# Fitting a Minibinder to a Halomonas Hydrolase

A site that combines β-strand backbone, hydrophobic helices and charged side chains poses a threefold chemical problem: a partner must satisfy hydrogen bonds, cover nonpolar surface and avoid burying unpaired charges. Here the site belonged to an alpha/beta family hydrolase from Halomonas, and the partner was a 64-residue minibinder.

Target sequence, possibly one domain of the enzyme: MVEELSRWCDILTHPHGGTPWLGGKSMGGRVASLLAAREKAAGLVLCGYPFHPPRRPDRLRLAHWPDIDCPTLVVQGSRDPFGTREEVEAYSLGERACVHWLEDGDHDWKPRRRSGRTQAKLIEEGAAAIAAFMKAHRVPQ

Starting binder: EEEEEAEDSIFLRFFFSDDDDVEVVERLMRRILDLFGENGPKVKPFILEFDEDDDEELEEEIEE

Computed backbone of the complex, before any changes:
Amino acid sequence: MVEELSRWCDILTHPHGGTPWLGGKSMGGRVASLLAAREKAAGLVLCGYPFHPPRRPDRLRLAHWPDIDCPTLVVQGSRDPFGTREEVEAYSLGERACVHWLEDGDHDWKPRRRSGRTQAKLIEEGAAAIAAFMKAHRVPQ
Amino acid sequence: EEEEEAEDSIFLRFFFSDDDDVEVVERLMRRILDLFGENGPKVKPFILEFDEDDDEELEEEIEE
């Protein structure tokens, strides 16, 4: 992880247009959050953040979060086994972090058929939340 | 010194695994760009490769 993180840090340091937003899906989100804890980022967008391995809620992946100094949005399926709504609402994620819950979504934002929802709908909802968050926290360069 | 830029570009570096459903990520990114319109972010995707220590967590992500 550390060697791979160092490689990702090199990607971040680009002089064009100021400080980038970081984001990722699942493990990519964990990488993005680790980078945001080490480098300046305009904001952080986490899609299906893997708060813990499934069925291992004691193995939290939050140790670096206090070092994240940017607006952070988590877009999470409420039934995500890596961090359900009930579990995550009990966490202390910091004052700059917000969670948008995709009702009945799993780790890939797929709802159960009986929910009356579709994955396409949850993707649309997630995109809208992300776009709104980025617009609300846009920092002039 | 050239500062011809690029005055108000927004850059988003987005990381995901090659085990992820790339179609889902692509649909998400396209929808975000559509919702931004003319001033949308310039998105740079990064596909991650992990060794064994990290693969355990990735494998759990691709289980339904």

None of these binders was made or assayed; all structures and binding effects were computed.

Each trial modified the incumbent, the best design so far, and its mutations were carried forward only where stated. Mutated residues belong to the binder, and the residues they contact belong to the target.

## Trial 1: V24I, F50I, E60R, I62F

Binder Val24, in the first helix, touched target Ile123, and loop residue Phe50 lay against Met1, Met27 and Val31. In the second helix, Glu60 and Ile62 had no lasting contacts. The variant ranked better and became the incumbent.

In a shifted pose, Phe62 reached Arg30 and Leu34, Ile50 kept only Val31, Ile24 grazed Asp108, Gln119 and Ile123, and Arg60 remained free. The new aromatic packing may have helped, but no mutation was isolated.

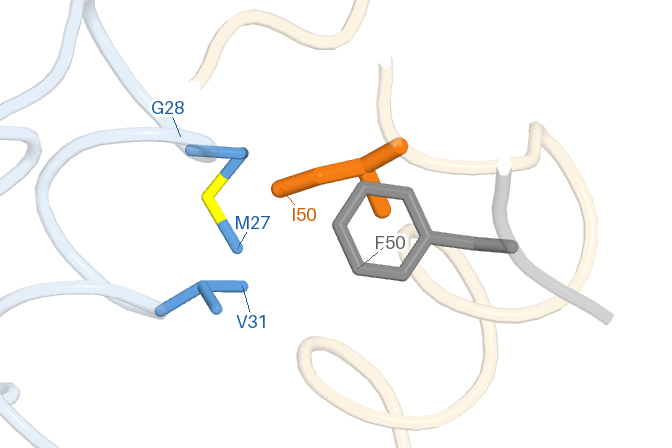
F50I near target Met27, Gly28 and Val31, with the old binder laid onto the new pose (old side chain gray, new orange, target blue). In every panel, a dashed line is a polar contact in that particular model; the text counts only contacts that most of the models share.

## Trial 2: L12W, V25Q, D55V

Leu12, on the binder's first strand, contacted Trp21 and Leu22, while helical Val25 brushed Lys25 and Asp55 rested on Met27. The combination was predicted to be deleterious.

Trp12 added Val45, Ile130 and Met134, Val55 added Arg30, and Gln25 lost contact. The indole may have crowded the interface, although the contacts alone did not explain the decline.

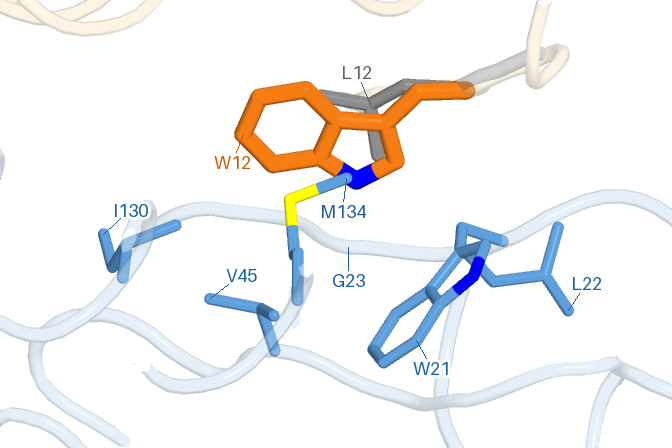
L12W among target Trp21, Leu22, Val45, Ile130 and Met134.

## Trial 3: D55I

Asp55, lying against Met27 from the binder's second helix, was now changed alone. The modelled interaction got stronger, and the mutation was kept.

Ile55 met the same methionine, whose nonpolar side chain probably suited a hydrocarbon better than a carboxylate. Any similar benefit from valine in trial 2 could have been masked by its companions.

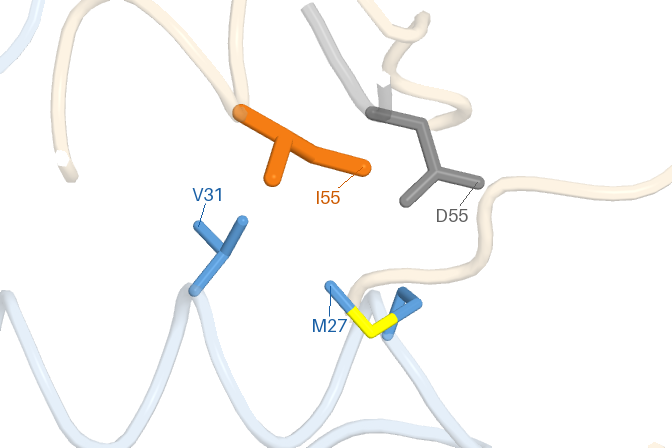
D55I beside target Met27 and Val31.

## Trial 4: R13P

Binder strand residue Arg13 paired its backbone with Trp21 and Gly23 and also hydrogen-bonded to the backbones of Ile11 and Thr13. Proline ranked worse.

Pro13 packed against Ile11, Pro20 and Leu22 but remained hydrogen-bonded only to Gly23. Proline lacks both an amide hydrogen and arginine's side-chain donors, and their uncompensated loss was the likely cost.

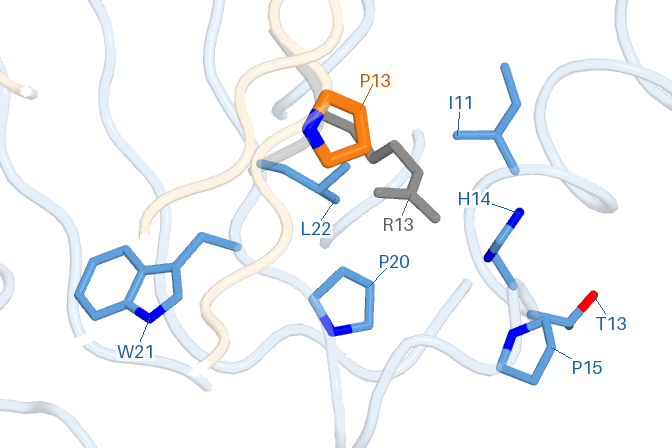
R13P near target Ile11, Thr13, Pro20, Trp21 and Leu22.

## Trial 5: F11Y

On the same strand, Phe11 touched His14, His16 and Pro20 and paired with the Trp21 backbone. Tyrosine was predicted to be neutral.

Tyr11 lost the histidines but retained Pro20 and the backbone bond, suggesting that the histidine contacts contributed little.

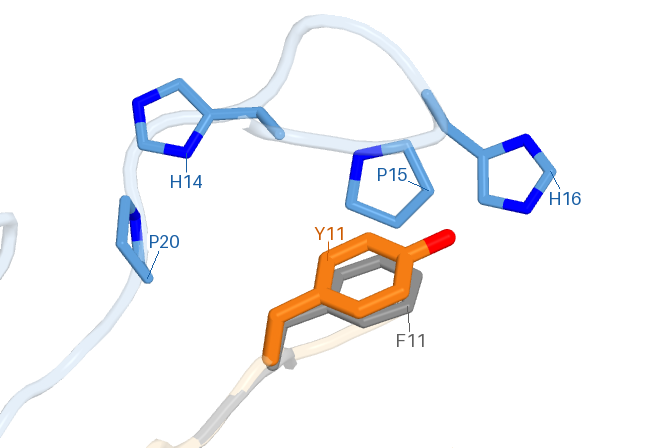
F11Y beside target His14, Pro15, His16 and Pro20.

## Trial 6: E57S

Glu57, in the second helix, sat against the like-charged Glu4. With serine, the ranking was essentially unchanged.

Ser57 hydrogen-bonded to Glu4. This apparent relief of repulsion may have counted for little because water can screen charges and compete for hydrogen bonds.

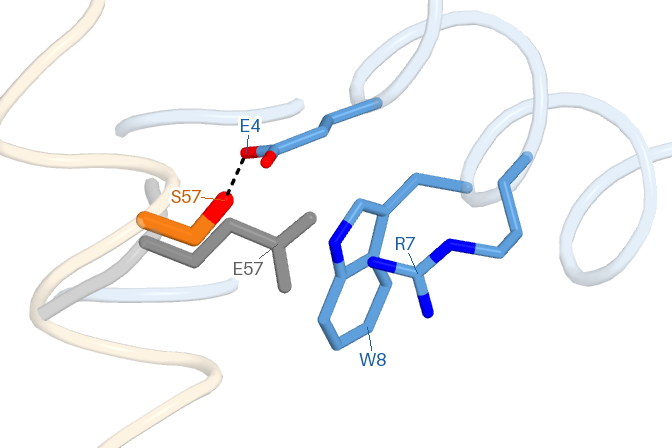
E57S near target Glu4, Arg7 and Trp8.

## Trial 7: L12I

Binder Leu12, against Trp21 and Leu22, was exchanged for its β-branched isomer. The variant ranked level with the incumbent.

Ile12 held only Trp21, so the Leu22 contact appeared dispensable, or was perhaps offset by isoleucine's preference for strands.

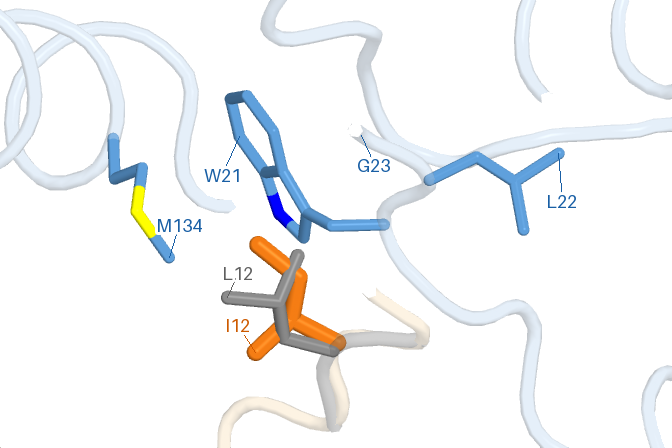
L12I with target Trp21, Leu22, Gly23 and Met134.

## Trial 8: E7R

Glu7, in the binder's opening loop, made only glancing contact with Arg138 and Gln141. Reversing its charge was predicted to be neutral.

Arg7 formed a backbone hydrogen bond to Arg138. Side-chain charge seemed unimportant at this position.

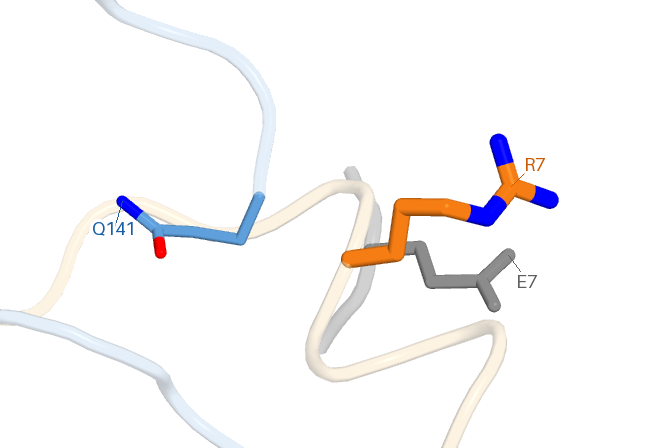
E7R beside target Gln141.

## Trial 9: S17W, R31F, L58N

Loop residue Ser17 skimmed Met27 and Gly28, Arg31 in the first helix touched Glu124 and Ala127, and Leu58 in the second lay against Trp8 and Val31. The variant ranked far worse.

Trp17 met Met27 and Phe31 added Ile123, while binder Ile24 lost Trp109 and Ile123. Asn58 traded its hydrophobic partners for a hydrogen bond to Arg38. Lost nonpolar packing on both helices was a plausible cause, though no single mutation could be blamed.

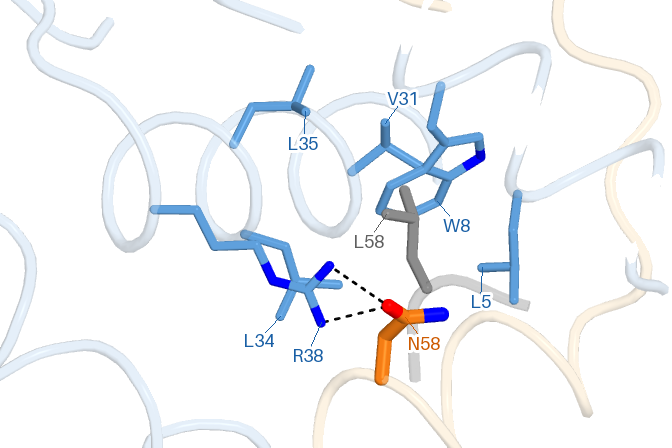
L58N among target Leu5, Trp8, Val31, Leu34, Leu35 and Arg38.

## Trial 10: F15Y

Binder strand residue Phe15 contacted Ile11, Gly28, Val31, Ala32 and Leu35, with backbone bonds to Gly23 and Lys25. The modelled interaction stayed about as strong.

Tyr15 exchanged Ile11 for Trp8 and preserved the rest, so the site apparently accepted a hydroxyl without rewarding it.

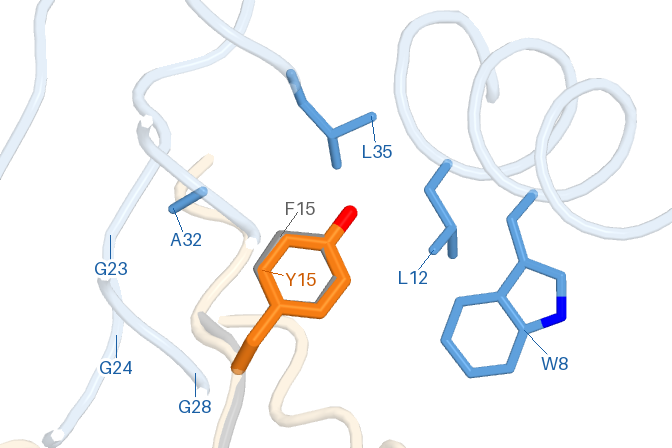
F15Y among target Trp8, Gly23, Gly28, Ala32 and Leu35.

## Trial 11: E1M, L12I, E61L

Terminal Glu1 had no stable partner, and Leu12 touched Trp21 and Leu22. Glu61, in the second helix, contacted target Met1 and formed a salt bridge with Arg38. The variant was superior by the score, and all three mutations were retained.

Leu61 now packed against Leu5, Ile12 kept Trp21, and binder Met1 stayed free. Since L12I alone had been neutral, the new hydrophobic contact at position 61 was the likeliest explanation, although it was not isolated.

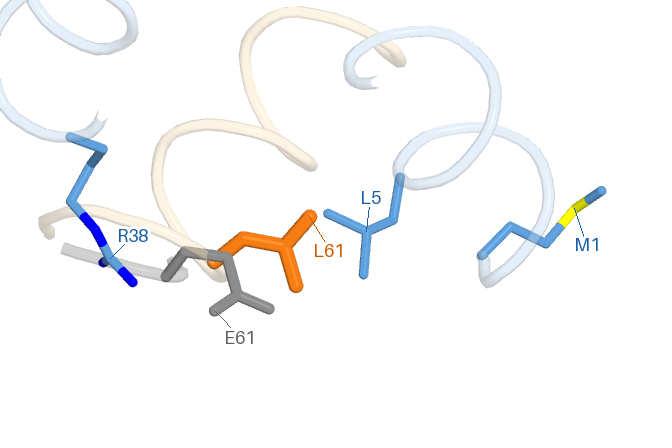
E61L near target Met1, Leu5 and Arg38.

## Trial 12: L58Y, E59H, L61T

Along the second helix, Leu58 touched Trp8 and Val31, Glu59 formed a salt bridge with Arg30, and Leu61 met Leu5. Together, the mutations were expected to hurt.

Tyr58 kept only Trp8, His59 replaced the salt bridge with a hydrogen bond, and Thr61 disengaged. Any of these losses could have contributed.

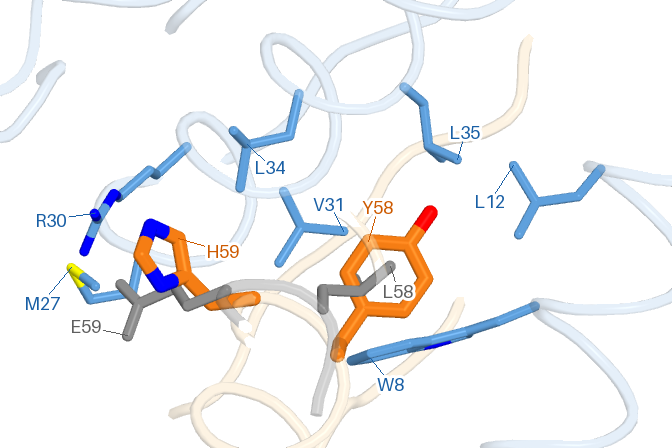
L58Y and E59H near target Trp8, Arg30, Val31 and Leu34.

## Trial 13: E4N, D54T, I55L

Binder loop residue Glu4 lacked a steady partner. In the second helix, Asp54 paired with target Arg7 and touched Trp8, while Ile55 covered Met27. The set was predicted to be neutral.

Asn4 stayed free, Thr54 kept Trp8 without the salt bridge, and Leu55 kept Met27. The preserved packing may have sufficed.

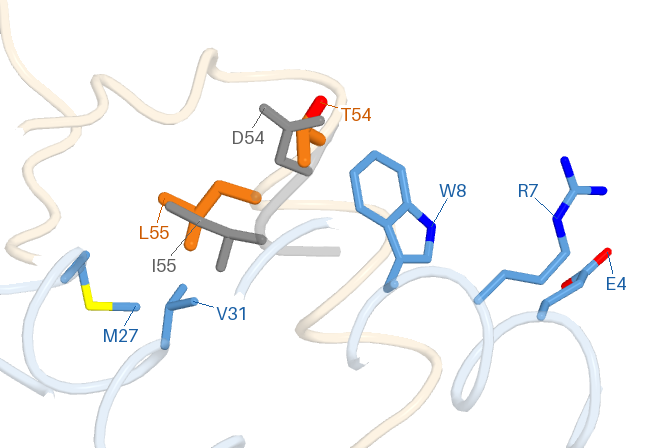
D54T and I55L near target Arg7, Trp8, Met27 and Val31.

## Trial 14: F11Y

In the current incumbent, Phe11 touched His14 and Pro20 and bonded to the Trp21 backbone. Tyrosine again left the ranking about the same.

Tyr11 preserved all these contacts, suggesting that either ring served.

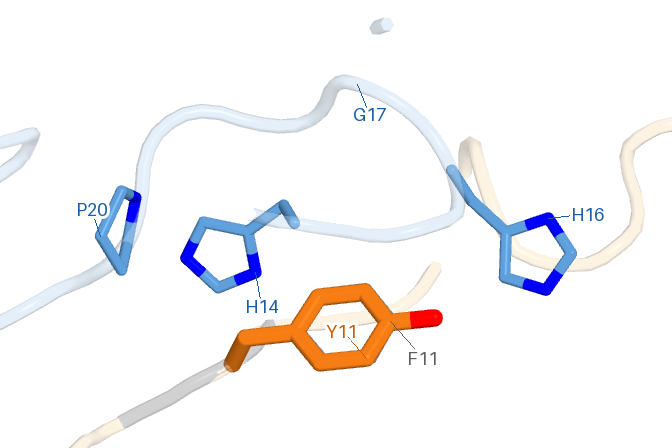
F11Y beside target His14, His16, Gly17 and Pro20.

## Trial 15: L58A

Binder Leu58, still against Trp8 and Val31, was trimmed to a methyl side chain. The mutation was predicted to be beneficial and was kept.

Ala58 retained both partners, and its helical neighbours gained others: Ile55 reached Val31, Leu61 reached Glu4, and Phe62 reached Leu5. A small nonpolar residue probably let the helix settle more snugly, consistent with the poorer variants containing polar asparagine or bulky tyrosine here.

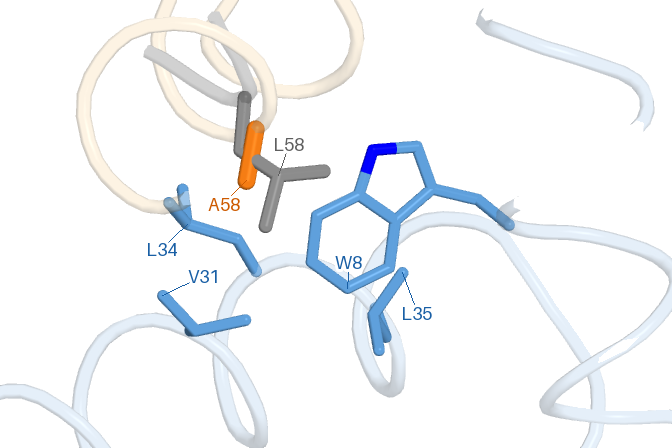
L58A among target Trp8, Val31, Leu34 and Leu35.

## Trial 16: E7R, R13P, F46R

Binder Glu7 paired with the Gln141 backbone, Arg13 hydrogen-bonded to Ile11, Trp21 and Gly23, and Phe46 on the second strand had no persistent contact. The combination ranked about equal to the incumbent.

Binder Arg7 only brushed Arg138, and Pro13 again bonded only to Gly23, but Arg46 hydrogen-bonded to the backbones of Asp10 and Ile11. These bonds, or new packing of binder Ile10 and Ile12 against Met134, may have offset proline's earlier penalty.

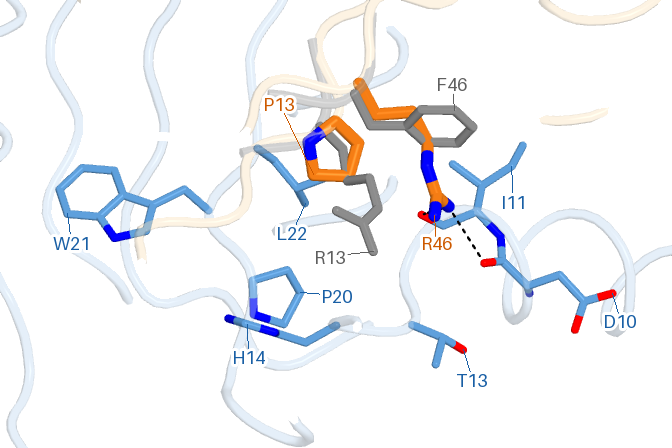
R13P and F46R near target Asp10, Ile11, Trp21 and Leu22.

## The resulting design

The best design came from trial 15 and carried E1M, L12I, V24I, F50I, D55I, L58A, E60R, E61L and I62F. It ranked far better than the start, and its interface was predicted with confidence.

Final binder: MEEEEAEDSIFIRFFFSDDDDVEIVERLMRRILDLFGENGPKVKPFILEIDEDDIEEAERLFEE

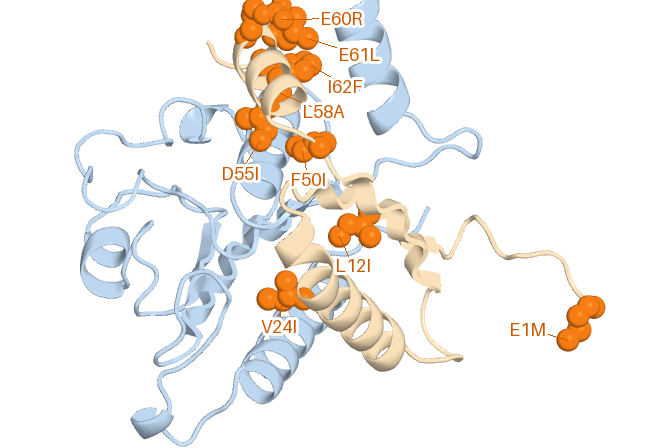
The final complex, with the target pale blue, the binder pale orange and side chains that differ from the start as orange spheres.

## What this target wants from a binder

The predictions favored a strand whose positions 11, 13 and 15 paired with the backbone of target Trp21, Gly23 and Lys25. Phenylalanine or tyrosine served at 11 and 15, and leucine or isoleucine at 12. On the first helix, binder Ile24, Leu28, Ile32, Leu35 and Phe36 covered target Trp109 and the helix face from Ile123 to Lys135, although only position 24 among them was varied.

The clearest predicted gains lay on the second helix: an aliphatic residue at 55 against Met27, and alanine at 58 against Trp8 and Val31. Grouped mutations also supported leucine at 61 near Leu5, phenylalanine at 62 near Leu34, and glutamate at 59 opposite Arg30.

The predictions disfavored uncompensated proline at 13 and, less certainly, tryptophan at 12, polar or bulky residues at 58, and polar residues at 61. Overall, they favored intact strand pairing and closely fitting nonpolar side chains over added bulk.